A tryptophan sits in a loop just ahead of a helix on our target, a thioredoxin domain-containing protein from the flowering-plant group Pentapetalae. The binder is a nanobody aimed at the surface beside it, and both chains are numbered sequentially, without antibody numbering. Every structure and binding effect here comes from computer prediction, not measurement.

The target: MESNLEEGIKSKVLNVDSVESWDSCFNQATSQGSPIVVHFTASWCMPSVAMNPIFEELASTYTDVLFLTVDVDEIKVN

The starting nanobody: DVQLVESGGGLVQPGGSLRLSCAASESISDLRYLAWYRQGPGEQRELVAVIARSGTPNYADSVKGRFTISRDNAKNMVYLLMSNLRPEDTAVYYCNRNYYTPWGQGTQVTVSS

This is the structural model for those sequences.
């Protein structure tokens, strides 16, 4: 079990709400050489909601990986 | 940093009702999700209810029709109205923004005859 000290209380998960934010996250990953892990969530999908805190914990543990969340309820469409 | 403090738990007989409250230290109006979880003795913490920014609620199958989640953005409060309580609803109940918030102390609900 890896310790999760209060350093940087802020979330390490990047939220994607548009094609633009997706491209921004992907460019960040490319420039850092970091792998990406994507979690899709929606309020009507309770298992995906229950996963959100776990995903946050993983992101704080594996800091060399970019963790992205796509909330399908919050996605802006053209 | 949003801090969430749970209250309103207690001892209730089967079939009874309780309303749990969750007080937020900051505005909740921009938070995407606010959720109630519970953890029974020797069990994993489980999601009970979630309310989206839009106000749309969703519930675990075990509580549908008995529990109602709501949010009052003006008061920075989240509520869980529990009706027709059963012994299996006995747990510590936690409020969480379901994103980036440490777990609070929770509030104990005990359903016993």
């Amino acid at each position: 079990m890896e310790s999760n000290l209060e350093e940087g209380i802020k979330s390490k998960v990047l939220n994607v709400d548009s094609v633009e934010s997706w491209d921004s996250c992907f460019n960040q990953a490319t420039s850092q050489g970091s792998p990406i892990v994507v979690h899709f969530t929606a309020s009507w999908c309770m298992p995906s909601v229950a996963m959100n805190p776990i995903f946050e914990e993983l992101a704080s543990t594996y800091t060399d990986v970019l963790f992205l969340t796509v909330d399908v309820d919050e996605i802006k469409v053209n | 940093d949003v801090q969430l403090v749970e209250s309103g738990g207690g001892l209730v007989q089967p079939g009874g009702s309780l309303r749990l409250s969750c007080a937020a230290s900051e505005s909740i109006s921009d938070l995407r999700y606010l959720a109630w979880y519970r953890q029974g003795p020797g069990e994993q913490r489980e999601l009970v209810a979630v309310i989206a920014r839009s106000g749309t609620p969703n519930y675990a199958d075990s509580v549908k029709g008995r529990f109602t989640i709501s949010r009052d953005n003006a008061k920075n409060m989240v509520y869980l109205l529990m009706s027709n309580l059963r012994p299996e609803d006995t747990a510590v109940y936690y409020c969480n923004r379901n994103y980036y918030t440490p777990w609070g102390q929770g509030t104990q609900v005990t359903v016993s005859s």

That tryptophan is Trp44. Next to it, the target's helical Met46, Val49 and Ala50 form a greasy patch that meets the binder's framework Leu47. Nearby lie polar target residues, including Asn15, Thr41, Asp71 and Glu74. Each design edits the best design so far, initially the starting nanobody.

The CDR3 pair Y100I and P102L is worth a look, because it leaves predicted binding about the same. The binder's Tyr100 lies against target Ile9, Lys10 and Ser11 and hydrogen-bonds to Ile9's backbone. Isoleucine gives that up and touches target Pro53, while Leu102 reaches Ile9, where proline had no steady contact. The gains may offset the losses, and neither edit is kept.

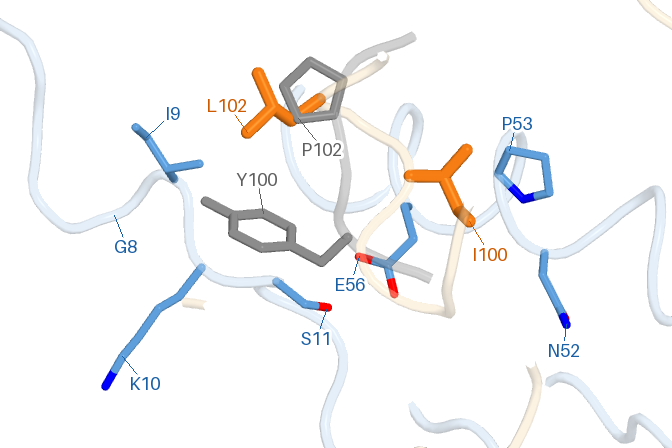
Y100I and P102L near target Ile9, Lys10, Ser11 and Pro53, with old side chains gray, new ones orange and target residues blue. Throughout, dashed lines are the polar contacts of just the one model drawn; the text goes by what most predictions agree on, which may be fewer bonds.

With V50T in CDR2 and Y100M in CDR3, the binder is expected to bind far less tightly. No reliable pose emerges. Threonine puts a hydroxyl where valine met the target's hydrophobic Val49, and methionine lacks tyrosine's ring and hydroxyl. Either could matter.

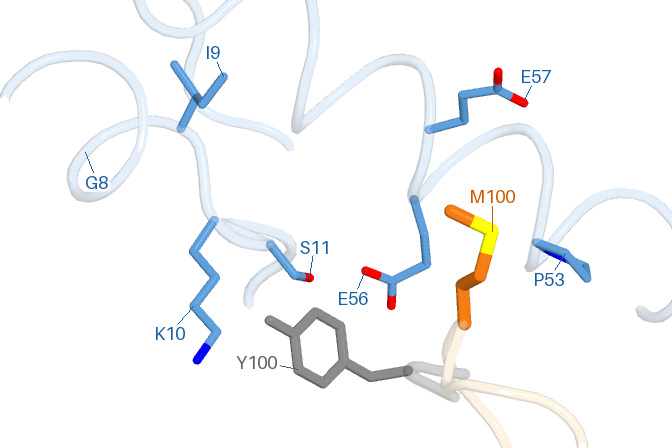
Y100M near target Ile9, Lys10 and Ser11.

The variant with R53Y in CDR2 and Y99L in CDR3 is predicted to engage the target less strongly. Its placement is uncertain. The binder's Arg53 forms a salt bridge with target Glu74 that neutral tyrosine cannot reproduce, and leucine replaces a ring resting on target Glu56.

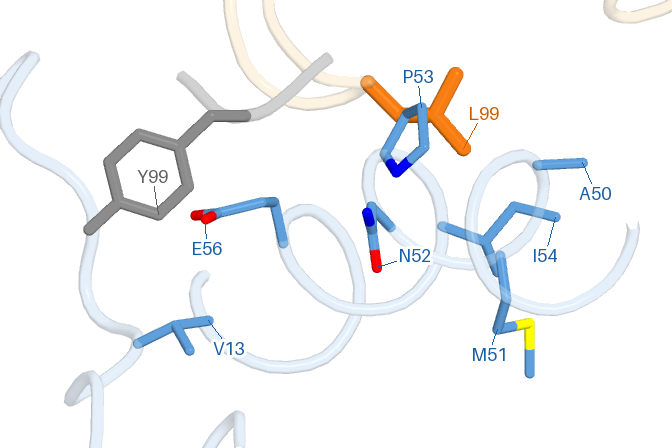
Y99L near target Pro53 and Glu56, with the variant laid onto the earlier design's pose.

Predicted binding with Y33R in CDR1 and Y100W in CDR3 worsens sharply. The binder's Tyr33 touches and hydrogen-bonds to both target Ser43 and Asp71. Arginine might seem a natural partner for that aspartate, but it trades a rigid ring for a flexible chain, while tryptophan adds bulk at 100. Without a trustworthy pose, the cause stays open.

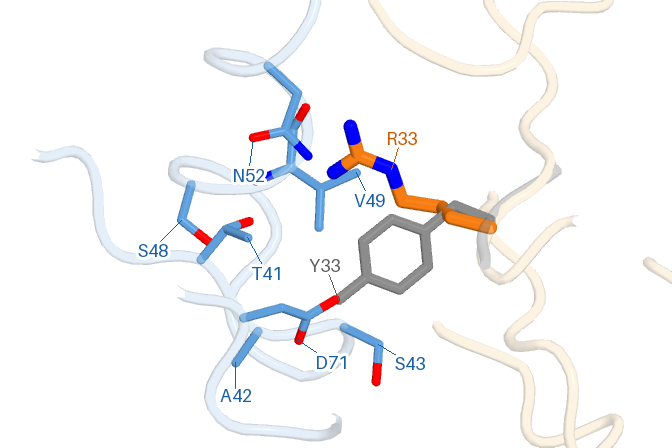
Y33R near target Thr41, Ser43 and Asp71, with the variant laid onto the earlier design's pose.

A52L and Y59I, both in CDR2: modelled binding deteriorates badly. The original residues only graze the target, Ala52 at Ser43 and Tyr59 at Met46, and the variant finds no convincing placement. Such faint contacts explain little, though leucine may be too large for alanine's space.

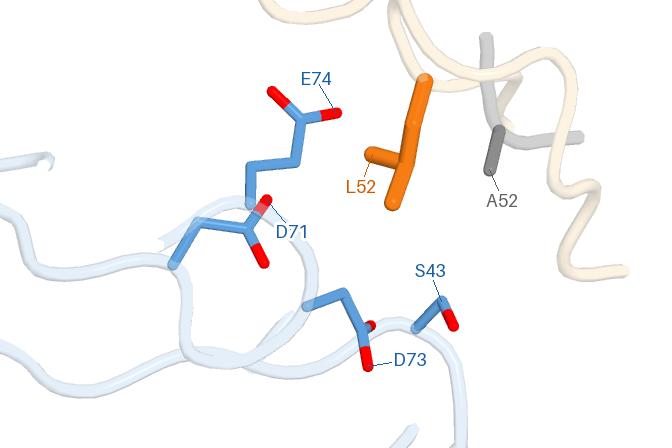
A52L near target Ser43, Asp71 and Glu74.

Y33R with Y59P merits a look, since it impairs predicted binding. Again the pose is unresolved. Arginine removes the tyrosine that meets target Ser43 and Asp71, and proline may strain the CDR2 backbone. Both designs carrying Arg33 lose ground, though neither tests it alone.

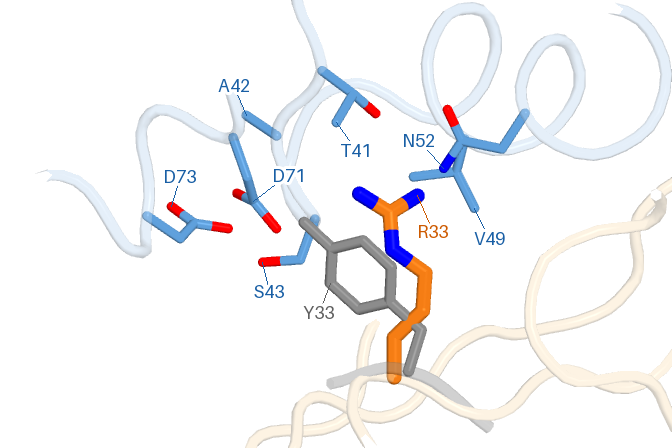
Y33R near target Ser43, Val49 and Asp71, with the variant laid onto the earlier design's pose.

With R32G in CDR1 and Y99H in CDR3, the binder is expected to bind far more tightly. Arg32 had hydrogen-bonded to target Asn15 and leaned on Glu74, which glycine merely brushes. The pose shifts, and His99 meets Asn15, whereas tyrosine lay on Glu56. The binder's Tyr33 trades its hydrogen bonds to Ser43 and Asp71 for one to Thr41 and now touches Val49. Removing the long arginine may make room for CDR3, although the edits cannot be separated. Both carry forward in the new best design so far.

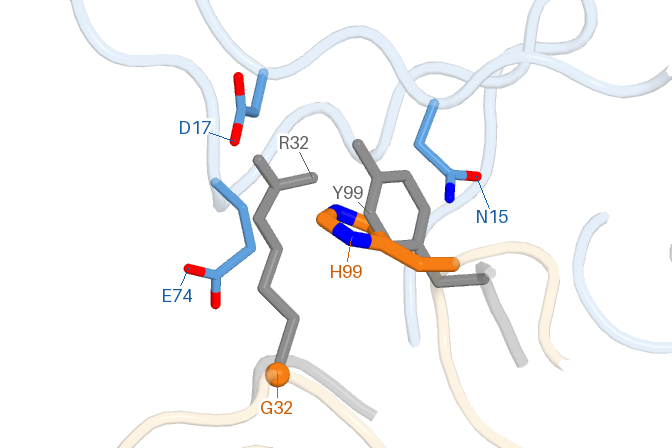
Y99H and R32G near target Asn15, Asp17 and Glu74, with the old binder laid onto the new pose.

The Y33Q and Y100N variant is predicted to engage the target less strongly than that design. In the shifted pose, Tyr33 hydrogen-bonds to target Thr41 and Asn52 and packs against Thr41, Ala42, Ser43, Val49 and Asp71. Glutamine keeps the bonds but loses the packing, suggesting that the ring itself matters. At 100, tyrosine now lies on target Val13 and Glu56, with its backbone bonded to Asn15. Asparagine gives up that bond and makes others to Val13 and Glu56.

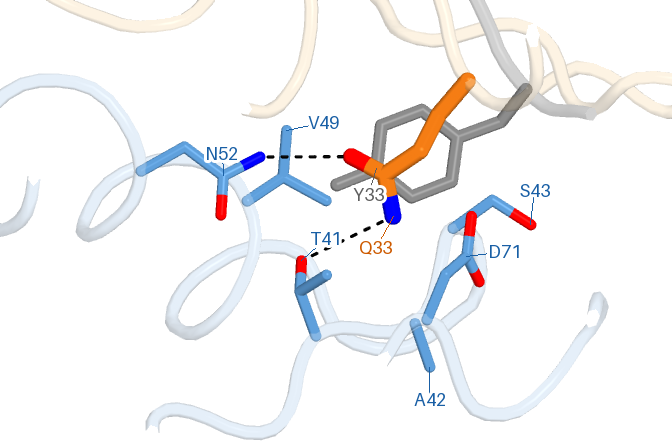
Y33Q near target Thr41, Val49 and Asn52.

Computed binding with R53N and H99L worsens. Leu99 still touches target Asn15, as histidine did, but the short, neutral Asn53 has no lasting contact. The lost salt bridge to Glu74 is the likelier cause.

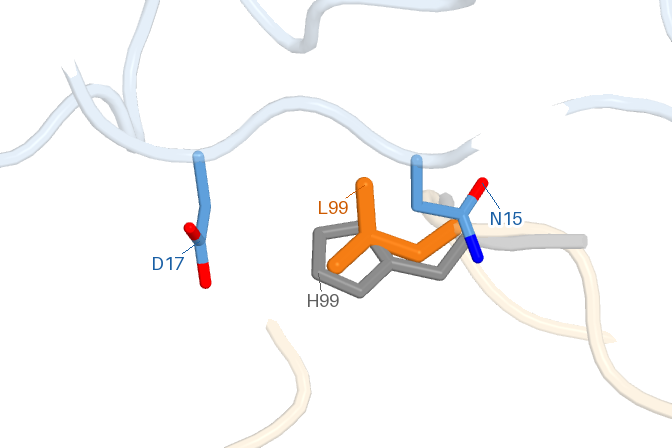
H99L near target Asn15 and Asp17.

G32D and R53H: predicted binding falls steeply. There is no dependable pose to inspect. Aspartate brings negative charge to a position near target Glu74, while histidine, shorter than arginine and mostly neutral, is a poor salt-bridge partner. Both plausibly clash with the needs of this acidic corner.

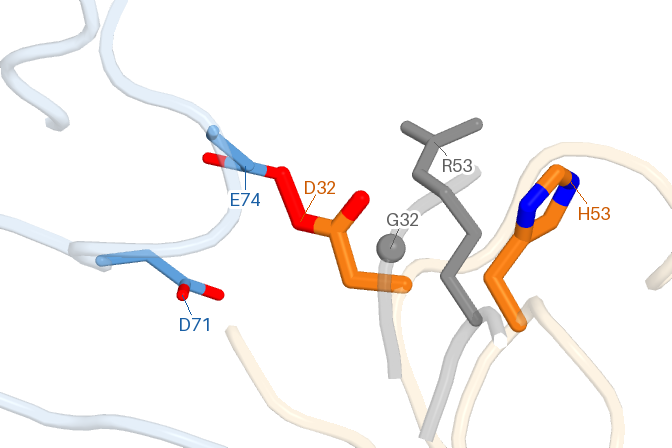
G32D and R53H near target Asp71 and Glu74.

A35L in CDR1 with R53Q is worth examining, because it greatly impairs modelled binding. The binder's Ala35 just skims target Val49, so leucine might crowd the interface, and glutamine has no charge to offer Glu74. The pose is too uncertain to confirm either idea.

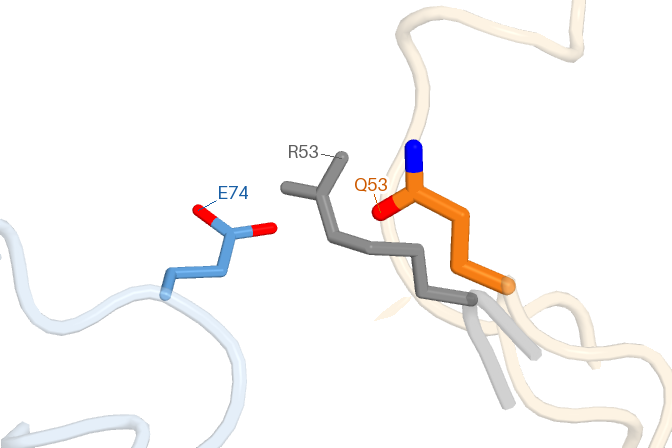
R53Q near target Glu74.

With A35G and R53Q, the binder is expected to bind far less tightly. Neither new residue keeps a steady contact. The binder's Asn98 picks up a hydrogen bond to Glu74, but Tyr33 loses packing on target Thr41 and Asp71. Position 35 has now gone both larger and smaller with similar results, which points to the shared R53Q, unless alanine is simply the size that fits.

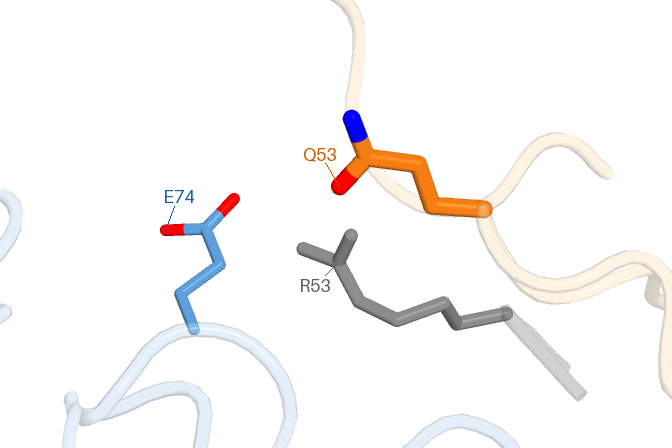
R53Q beside target Glu74.

The H99Y and Y100H variant, which swaps two CDR3 neighbors, is predicted to engage the target more strongly. Where histidine touched only target Asn15, the longer Tyr99 also covers Val16, Asp17, Thr69 and Asp71 and hydrogen-bonds to Val16's backbone. His100 keeps tyrosine's contacts with Val13, Glu56 and Asn15, adds packing on Asn52, Phe55 and Thr69, and hydrogen-bonds to Glu56 and Thr69. Its compact ring, able to donate and accept hydrogen bonds, seems suited to this partly polar spot. The pair carries forward as the best design so far.

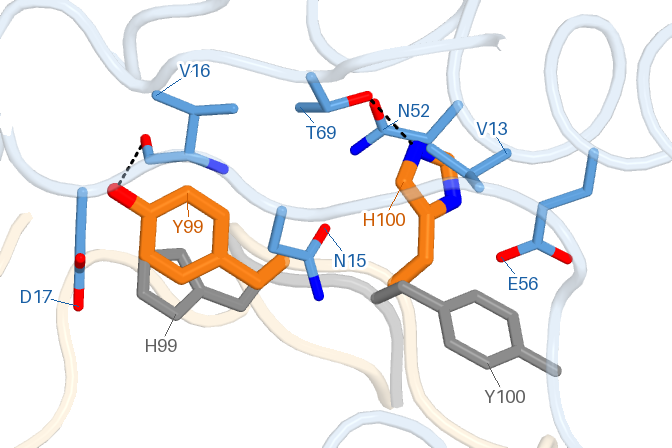
Y100H and H99Y among target Val13, Asn15, Val16, Asp17, Asn52, Glu56 and Thr69.

Predicted binding with Y33I and Y59K worsens greatly. Isoleucine still touches target Ala42, Ser43 and Val49 but cannot make tyrosine's hydrogen bonds to Thr41 and Asn52. The pose moves, and the binder's Tyr37, Asn98 and Tyr99 lose hydrogen bonds too. Lys59 grazes Met46 just as tyrosine did, so suspicion falls mainly on position 33.

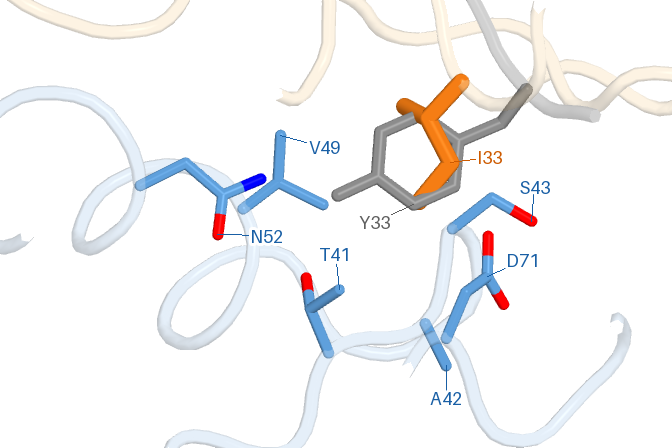
Y33I near target Thr41, Ala42, Ser43, Val49 and Asn52.

G32D and Y99K: computed binding deteriorates sharply. Asp32 loses glycine's faint touch on target Glu74. Lysine might be expected to pair with target Asp17 or Asp71, yet it retains only Asn15 from tyrosine's broad footprint, and His100 loses its hold on Asn15 and Phe55. Charge appears to be a poor substitute for the ring, though Asp32 may contribute.

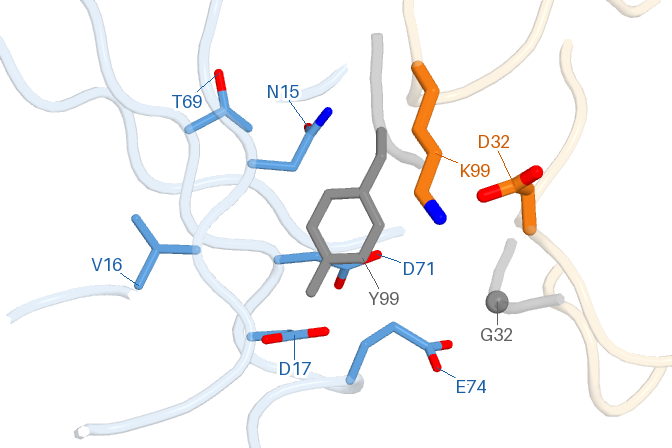
Y99K and G32D near target Asn15, Val16, Asp17, Asp71 and Glu74.

Y33H with Y99L is worth a look, because it severely impairs predicted binding. His33 keeps some packing and hydrogen-bonds to target Asp71, but loses Thr41 and Asn52, perhaps for lack of reach. Leu99 abandons tyrosine's contacts and only brushes target Ser11, Val13 and Glu56.

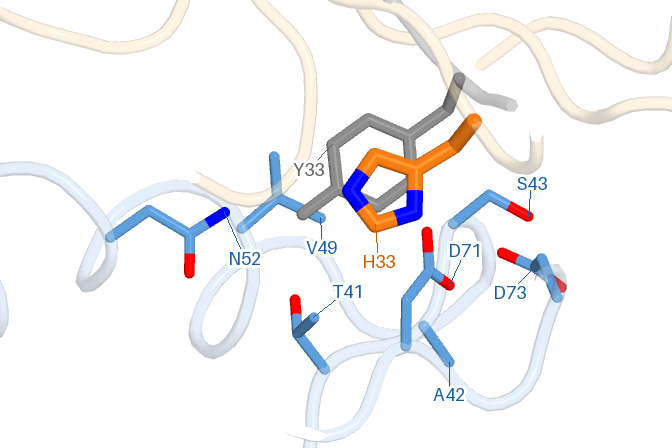
Y33H near target Thr41, Ser43, Asn52 and Asp71.

The best design overall is the one made by H99Y and Y100H. Since position 99 returns to tyrosine, it differs from the start only by R32G and Y100H, yet it has a confidently modelled interface and is predicted to bind far better.

Its sequence: DVQLVESGGGLVQPGGSLRLSCAASESISDLGYLAWYRQGPGEQRELVAVIARSGTPNYADSVKGRFTISRDNAKNMVYLLMSNLRPEDTAVYYCNRNYHTPWGQGTQVTVSS

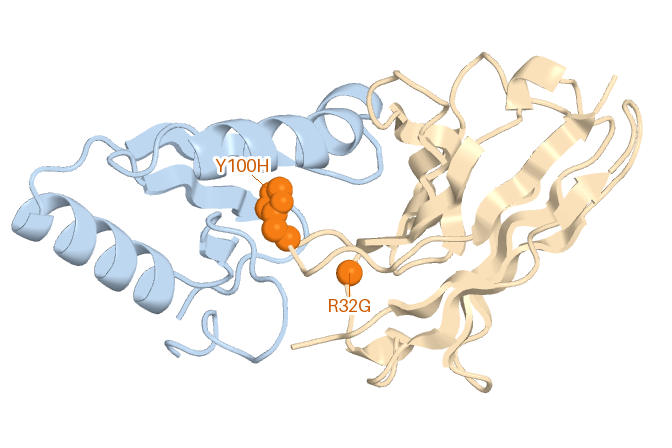
The whole final complex, with the target pale blue, the binder pale orange and side chains that differ from the start as orange spheres.

So what does this target want? The predictions favor three rings on the binder: Tyr33, packing near target Val49 while bonding to Thr41 and Asn52; Tyr99, spread across Asn15 to Asp17, Thr69 and Asp71; and a compact, polar His100 bonding to Glu56 and Thr69. They also favor a long, positive Arg53 for Glu74 and a tiny glycine at 32. Around these, the binder's hydrophobic Leu47 and Val50 cover target Met46 and Val49, while Tyr37, Asn58, Asn98 and Trp103 add hydrogen bonds.

The predictions argue against replacing Tyr33, removing the charge at 53, putting aspartate at 32 or leucine or lysine at 99, and resizing Ala35 or Ala52. Because every edit came with a partner, these are patterns across designs, and no single substitution is tested alone against the best design so far.